The target was a bacterial plasmid maintenance system antidote protein of the XRE family. Its site was a mostly helical patch of hydrophobic and acidic residues, and the binder was an antibody Fv, numbered sequentially along each chain.

Target sequence: MPIPRHPGRVLVEDILEPLGVTQTAFASHLGWTFARLNEITNARRGITPDSALSLSEAIPGTTPEFWMDRQRDWDLHMARPSHATGTPFPFDPEKQAEHSIRAVVERWTAPDLRKD

Starting design: VH: QVQLVQSGAEVKKPGSSVKVSCKASGGGFRLKAVSWVRQAPGQGLEWMGWILTQVGITNYAQKFQGRVIITADESSNTAYMELNSLKSEDTAVYYCAKFRDYSDYDSGGDSLLAFDIWGQGTMVTVSS VL: DIVLTQTPLSLPVSLGDQASISCRSSQSTVDSDGNSLLHWYLQKPGQSPKLLIYKASNRFSGVPDRFSGSGSGTDFTLKISRVEAEDLGVYFCSQLTPKFQYTFGAGTKLELK

The predicted pose of the binder on its target:
Amino acid sequence: MPIPRHPGRVLVEDILEPLGVTQTAFASHLGWTFARLNEITNARRGITPDSALSLSEAIPGTTPEFWMDRQRDWDLHMARPSHATGTPFPFDPEKQAEHSIRAVVERWTAPDLRKD
Amino acid sequence: QVQLVQSGAEVKKPGSSVKVSCKASGGGFRLKAVSWVRQAPGQGLEWMGWILTQVGITNYAQKFQGRVIITADESSNTAYMELNSLKSEDTAVYYCAKFRDYSDYDSGGDSLLAFDIWGQGTMVTVSS
Amino acid sequence: DIVLTQTPLSLPVSLGDQASISCRSSQSTVDSDGNSLLHWYLQKPGQSPKLLIYKASNRFSGVPDRFSGSGSGTDFTLKISRVEAEDLGVYFCSQLTPKFQYTFGAGTKLELK
Repeated sequence: MPIPRHPGRVLVEDILEPLGVTQTAFASHLGWTFARLNEITNARRGITPDSALSLSEAIPGTTPEFWMDRQRDWDLHMARPSHATGTPFPFDPEKQAEHSIRAVVERWTAPDLRKD
Repeated sequence: QVQLVQSGAEVKKPGSSVKVSCKASGGGFRLKAVSWVRQAPGQGLEWMGWILTQVGITNYAQKFQGRVIITADESSNTAYMELNSLKSEDTAVYYCAKFRDYSDYDSGGDSLLAFDIWGQGTMVTVSS
Repeated sequence: DIVLTQTPLSLPVSLGDQASISCRSSQSTVDSDGNSLLHWYLQKPGQSPKLLIYKASNRFSGVPDRFSGSGSGTDFTLKISRVEAEDLGVYFCSQLTPKFQYTFGAGTKLELK
């Protein structure tokens, strides 16, 4: 399972560097200070929804969801090592075995997604 | 040490499609940015498009927009170029070429946006 | 649309001659530091193209110093001070556009008289 990277590292390593775009030039294009961009690219600051919108507009091959998904994955990755394992709330233990992932998805997403 | 190895020659009928592969090998190198360039017999070089392999972002030359699809498979370190609705004018040698990146610099820190390593080329012949 | 015009299209030489190849761009394109985004490639017979000169004047690693590039704006020149047999082939200039697209010149064939 790949370790998620901070979305700022994705921006630098997978997009800007291969295209030879400097952080100074990219920040100028975004109308951002260099410091704002640099904090993101050095993984000191996360991507907010507003930043995700701006990045997706600048890089049309990406979407706001692309940036927010990577931020979500990073945030979970950083939280897991220190997180204490909780216990399930005991809604109805005798009925939990009846629920499958397929049945839950069908209840959320009509139309009929069931398979035998 | 790093090589780009392309799939073999193909003969196609007009109206069909072709998909050429380009695999990086040697030195543990990960493809990050790859261009496709073609050369008709006796003619010059024609840039088709590029892909940023790790994120799937593409940029196509206007001439090929709608007919070319450039993809990548990160797990196999391989890029692909698919050209649809082939015509006899598409008979050419198709090259992949990688962008020079920061890790390849002699001069430190500058990205050059030039193609430093090219594949061996794949001849695609379109004839009835 | 950027057009690169190379002259001459064919350049017959004798070994030891100085050779000069021109590339004219319809539009100047530079990076944020003012460096021209124009490159030169050599394609020897039966081979893939190889990078020779980048950003108008910088020799790529392993390129002999008899090759030099010059120019700015829209006019660029590749010069070979003393042509050797291994220099024969087709020379292409290329230019990066502001939208990160590429274009190539038609090529100049360097061949023996």

The site ran from target E13 to T22, with R5, V10, A25, G61, T62 and F66 nearby. Each trial mutated the parent, meaning the best design up to that point. All structures and outcomes were computational predictions, unconfirmed by experiment.

## Trial 1: heavy-chain F99V

In silico, heavy-chain F99V left affinity about unchanged, and the parent was kept. This CDR-H3 phenylalanine only grazed target P18 and L19, and valine grazed P18 alone. Heavy-chain L52 gained packing against target P18 while heavy-chain L113 lost it against L19, changes that may have offset each other.

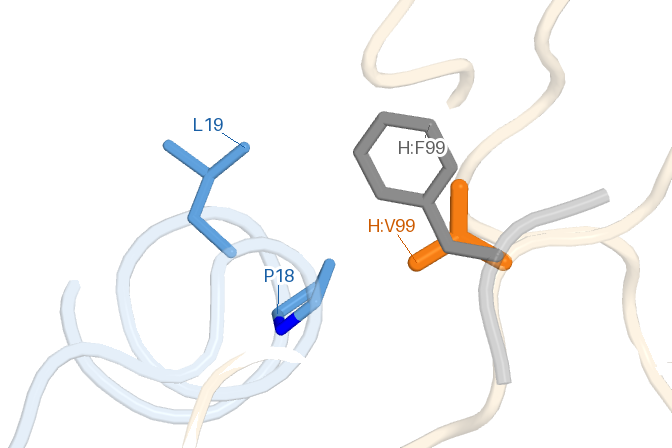
Heavy-chain F99V beside target P18 and L19, with the old side chain gray, the new one orange and target residues blue. Here and below, any dashes link polar atoms that lie close in one sampled model; the text follows the consensus of the predictions, so the two can differ.

## Trial 2: heavy-chain Q54R

With heavy-chain Q54R, the binder was predicted to grip more tightly than the parent, and the mutation was carried forward. Glutamine in CDR-H2 had rested against target D14. Arginine kept that packing and added a salt bridge to D14, which probably outweighed its proximity to the positive charge of target R5.

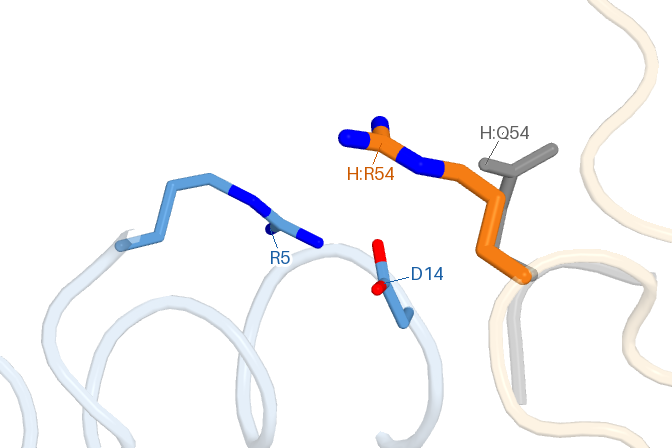
Heavy-chain Q54R with target R5 and D14.

## Trial 3: heavy-chain R54T

Predicted affinity decreased following heavy-chain R54T, so arginine stayed. The variant could not be placed reliably, leaving its contacts unknown. Short, neutral threonine cannot form the salt bridge to target D14, a plausible reason for the decline.

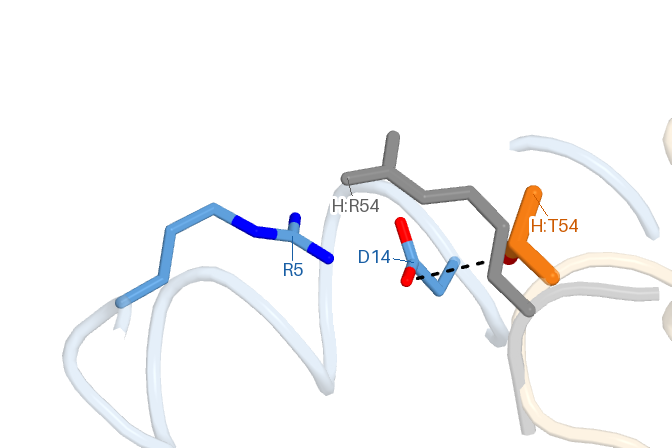
Heavy-chain R54T with target R5 and D14.

## Trial 4: light-chain S32V and F100L

Light-chain S32V and F100L together lowered computed affinity and were discarded. In CDR-L1, valine packed against target A25, where serine had only brushed T22 and A25. In CDR-L3, leucine retained phenylalanine's contact with target L19 but lost V21. That reduced hydrophobic coverage may have been responsible, although neither mutation was tested alone.

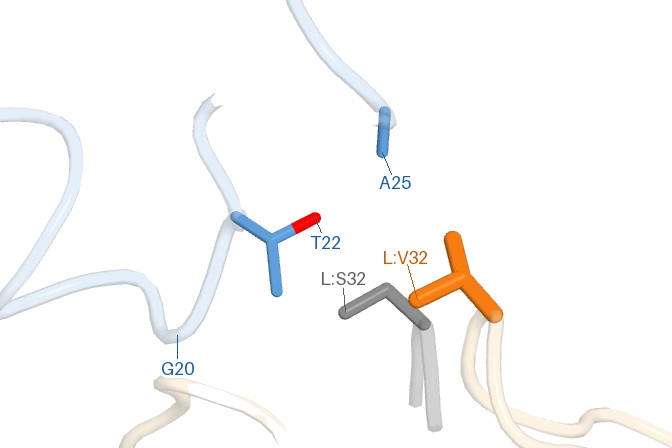
Light-chain S32V near target G20, T22 and A25.

## Trial 5: light-chain F100Y

With light-chain F100Y, the modelled grip was about as tight as that of the parent, which was retained. Both rings lay against target L19 and V21, and the added hydroxyl brought no evident benefit.

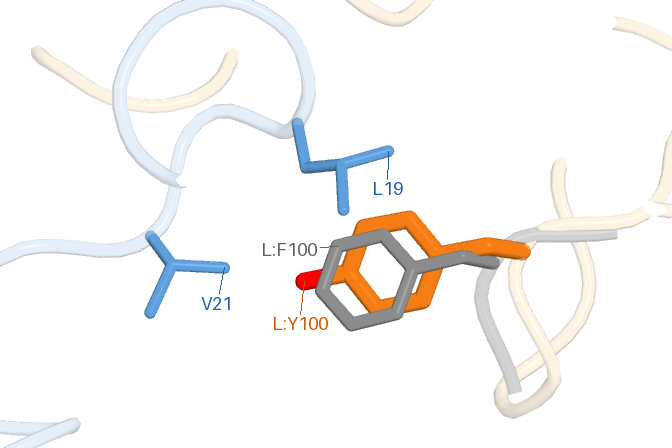
Light-chain F100Y beside target L19 and V21.

## Trial 6: heavy-chain K32R and Y102R

Predicted affinity increased after heavy-chain K32R and Y102R, and both entered the parent. In CDR-H1, lysine had been only marginally in contact with target E13. Arginine hydrogen-bonded to the E13 backbone, formed a salt bridge with E17 and packed against P18.

In CDR-H3, position 102 exchanged packing against target E17 for a backbone-to-backbone hydrogen bond with it. Arginine's charge and multiple hydrogen-bond donors plausibly suited this acidic stretch, but the gain could not be assigned to either mutation.

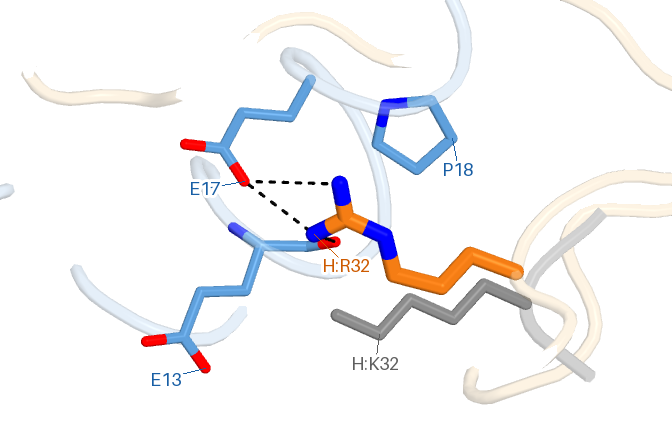
Heavy-chain K32R with target E13, E17 and P18.

## Trial 7: light-chain D33N

In silico, light-chain D33N had little effect on affinity and was not adopted. Neither aspartate nor asparagine made a persistent target contact from this CDR-L1 position, so the charge was probably too remote to matter.

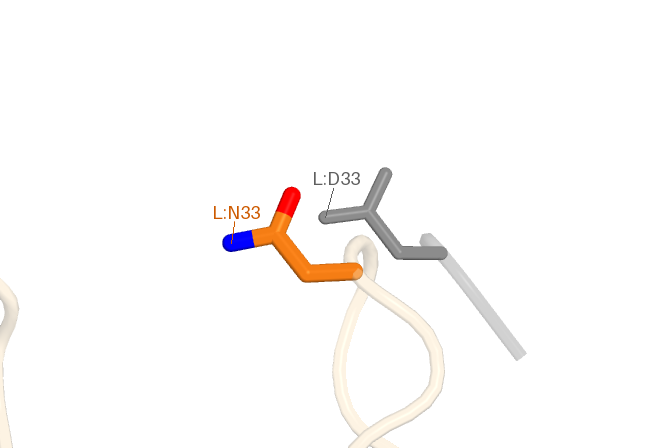
Light-chain D33N, with no target residue near enough to be drawn.

## Trial 8: heavy-chain R54G and D101T

With heavy-chain R54G and D101T, the binder was expected to hold the target more loosely, and the parent stood. Glycine gave up the salt bridge to target D14 and scarcely reached that residue. Threonine in CDR-H3 packed against target E17, where aspartate had skimmed E17 and P18.

Heavy-chain R32 also abandoned target E13, E17 and P18 to pair with D14, near the like charge of R5, while heavy-chain V55 gained contact with target I15. One arginine apparently could not do the work of two, though the mutations' separate effects were unresolved.

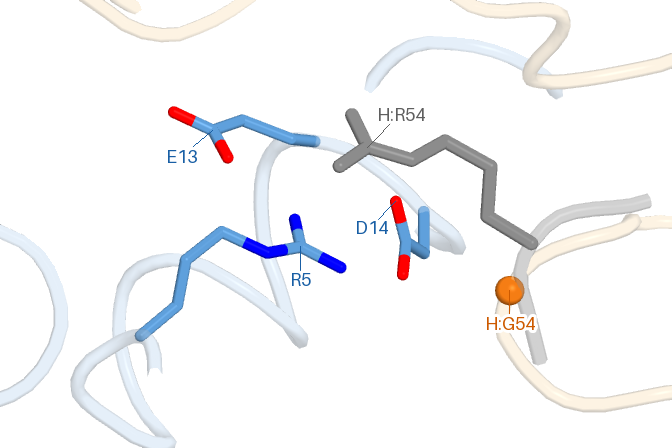
Heavy-chain R54G with target R5, E13 and D14.

## Trial 9: heavy-chain L52K and V55E

Predicted affinity fell sharply following heavy-chain L52K and V55E, and both were dropped. In the parent's CDR-H2, leucine covered target I15, P18 and L19, and valine met D14 and F66. The variant had no dependable pose. Likely liabilities were a charge on the hydrophobic patch and a carboxylate beside target D14.

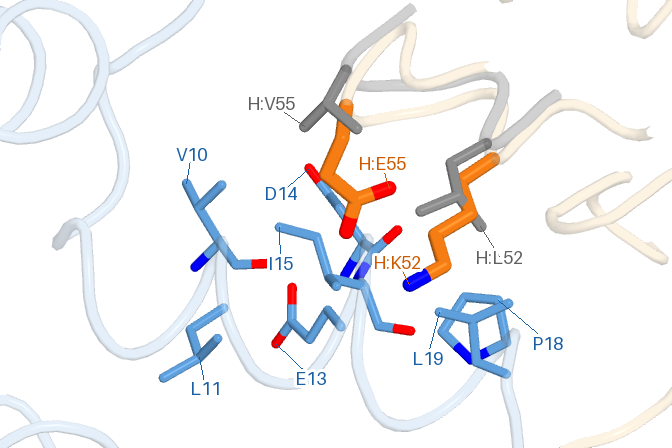
Heavy-chain L52K and V55E, laid onto the parent's pose, near target D14, I15, P18 and L19.

## Trial 10: light-chain F100Y

Tried again in the newer parent, light-chain F100Y did not appreciably alter computed affinity, and phenylalanine stayed. Tyrosine again preserved the packing against target L19 and V21. Heavy-chain L113 lost its contact with target G20 at no apparent cost.

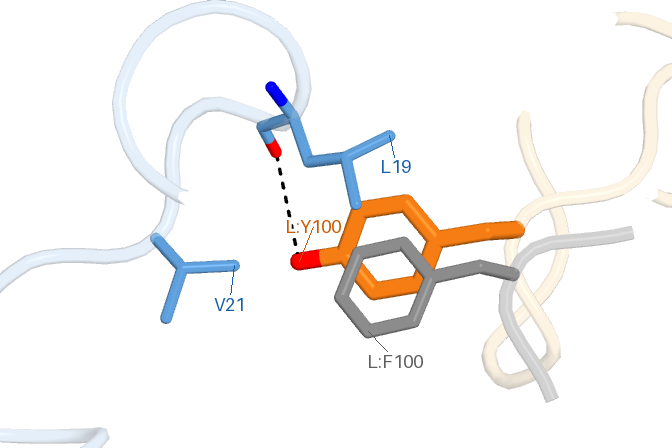
Light-chain F100Y with target L19 and V21.

## Trial 11: heavy-chain S103D

Once heavy-chain S103D was made, the predicted grip loosened, so serine was kept. This CDR-H3 serine had lightly touched target E17, whereas aspartate made no stable contact. The contacts alone did not explain the decline, though repulsion from the acidic helix was possible.

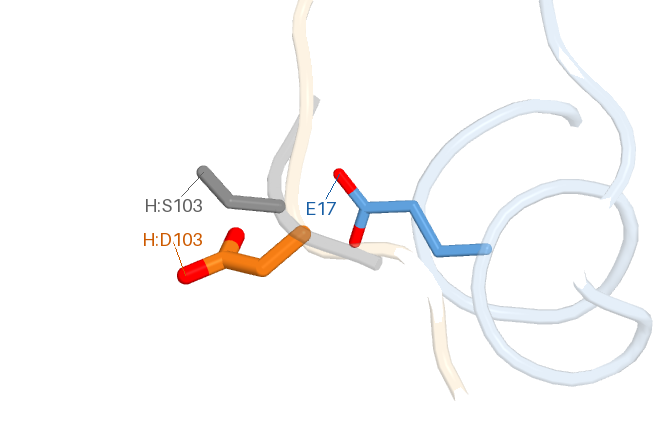
Heavy-chain S103D near target E17.

## Trial 12: heavy-chain S111G

Predicted affinity was maintained after heavy-chain S111G, and the parent was unchanged. Glycine lost the serine's hydrogen bond from CDR-H3 to the target G20 backbone, leaving a glancing contact. Heavy-chain L113 also lost its packing against G20, while heavy-chain R102 gained packing against target E17. The hydrogen bond seemed either dispensable or compensated.

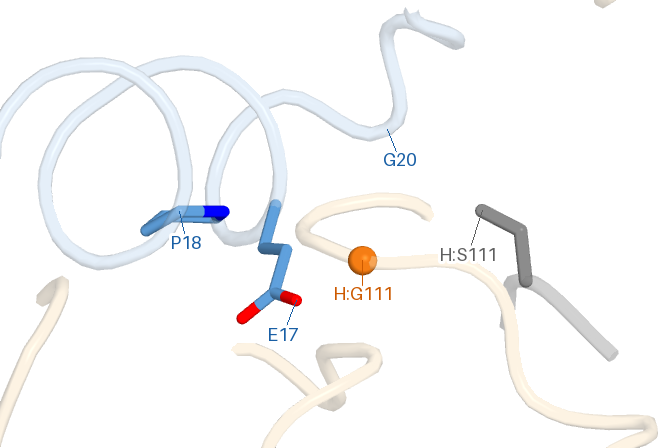
Heavy-chain S111G near target E17, P18 and G20, with the parent laid onto the new pose.

## Trial 13: heavy-chain L52W

In silico, heavy-chain L52W greatly lowered affinity and was rejected. Leucine had fitted against target I15, P18 and L19, and the variant could not be positioned with confidence. Tryptophan is also hydrophobic, so its bulk was the likelier problem.

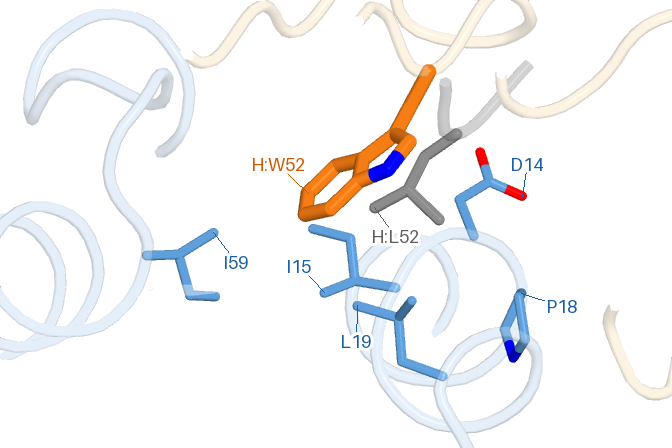
Heavy-chain L52W among target D14, I15, P18, L19 and I59.

## Trial 14: heavy-chain S103G

With heavy-chain S103G, the binder was predicted to hold about as tightly as the parent, which was kept. Serine's faint contact with target E17 disappeared, as did the packing of heavy-chain L113 against target G20. This tolerance suggested that the earlier aspartate penalty came from its charge rather than from losing serine.

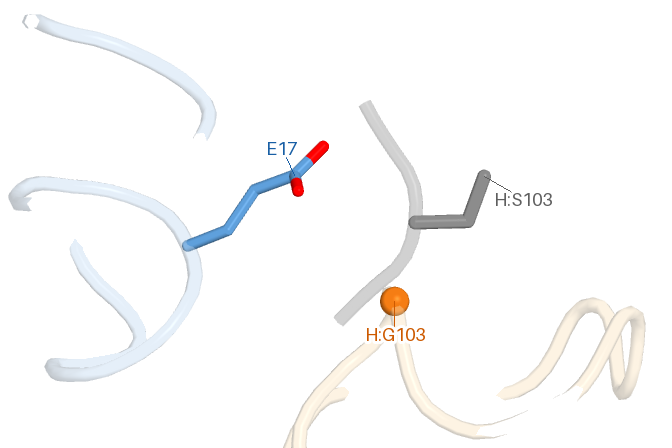
Heavy-chain S103G near target E17, with the parent laid onto the new pose.

## Trial 15: heavy-chain L113Q

Computed affinity rose following heavy-chain L113Q, and the variant became the parent. This CDR-H3 leucine had packed against target L19 and G20. Glutamine kept the G20 contact and hydrogen-bonded to the L19 backbone, while heavy-chain F99 now packed against target P18 and L19. The amide probably helped by satisfying a backbone group while neighbouring residues covered the hydrophobic surface.

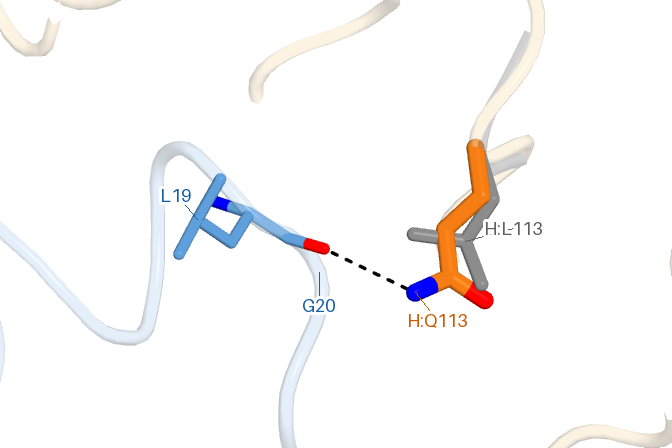
Heavy-chain L113Q beside target L19 and G20.

## Trial 16: heavy-chain I57Q and F99I

In silico, heavy-chain I57Q and F99I reduced affinity severely and were not kept. In the parent, the CDR-H2 isoleucine lay against target I15, G61 and T62, and the phenylalanine against P18 and L19. No trustworthy pose emerged for the variant. A polar amide beside target I15 may have been costly, but so may loss of the ring, since F99V had been tolerated before that ring packed closely.

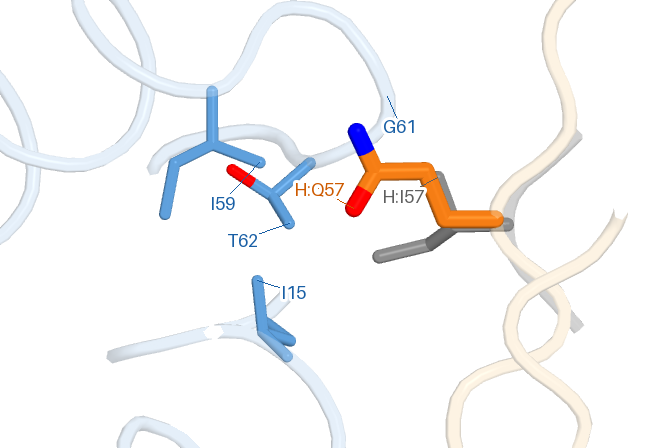
Heavy-chain I57Q, laid onto the parent's pose, near target I15, I59, G61 and T62.

## Final design and target preferences

The best design came from trial 15 and carried heavy-chain K32R, Q54R, Y102R and L113Q. It was predicted to bind far better than the starting design, and its interface was modelled with moderate confidence.

Final design: VH: QVQLVQSGAEVKKPGSSVKVSCKASGGGFRLRAVSWVRQAPGQGLEWMGWILTRVGITNYAQKFQGRVIITADESSNTAYMELNSLKSEDTAVYYCAKFRDRSDYDSGGDSLQAFDIWGQGTMVTVSS VL: DIVLTQTPLSLPVSLGDQASISCRSSQSTVDSDGNSLLHWYLQKPGQSPKLLIYKASNRFSGVPDRFSGSGSGTDFTLKISRVEAEDLGVYFCSQLTPKFQYTFGAGTKLELK

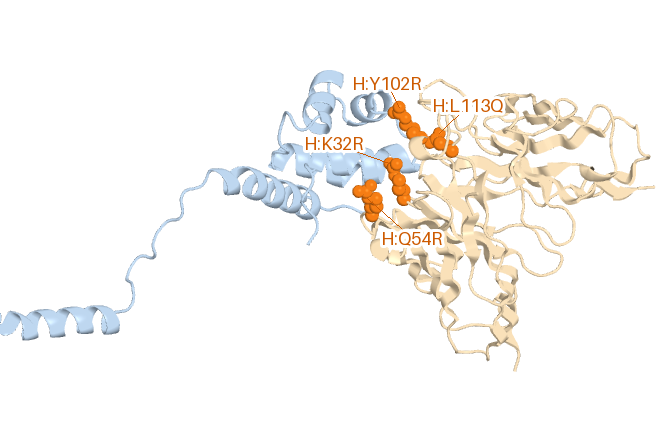
The whole final complex, with the target pale blue, the binder pale orange and side chains that differ from the start as orange spheres.

The predictions favored a hydrophobic core over target I15, P18, L19, V21 and F66, supplied by heavy-chain A33, W50, L52, V55, I57 and F99 and light-chain F100. Heavy-chain position 52 suited a medium-sized aliphatic side chain, and light-chain position 100 accepted phenylalanine or tyrosine.

Around that core, they favored arginine at heavy-chain position 54 facing target D14, and glutamine at 113 facing the target L19 backbone. Arginines at heavy-chain 32 and 102 were favored as a pair, although only R32, bridging to target E17, featured among the final contacts.

They disfavored extra bulk at heavy-chain 52, loss of the arginine at 54 and an acid at 103. Paired mutations also warned against charging heavy-chain 52 and 55, combining heavy-chain I57Q with F99I, and combining light-chain S32V with F100L. Overall, the modelled target preferred a closely fitted nonpolar center, edged by positive charges and backbone hydrogen bonds.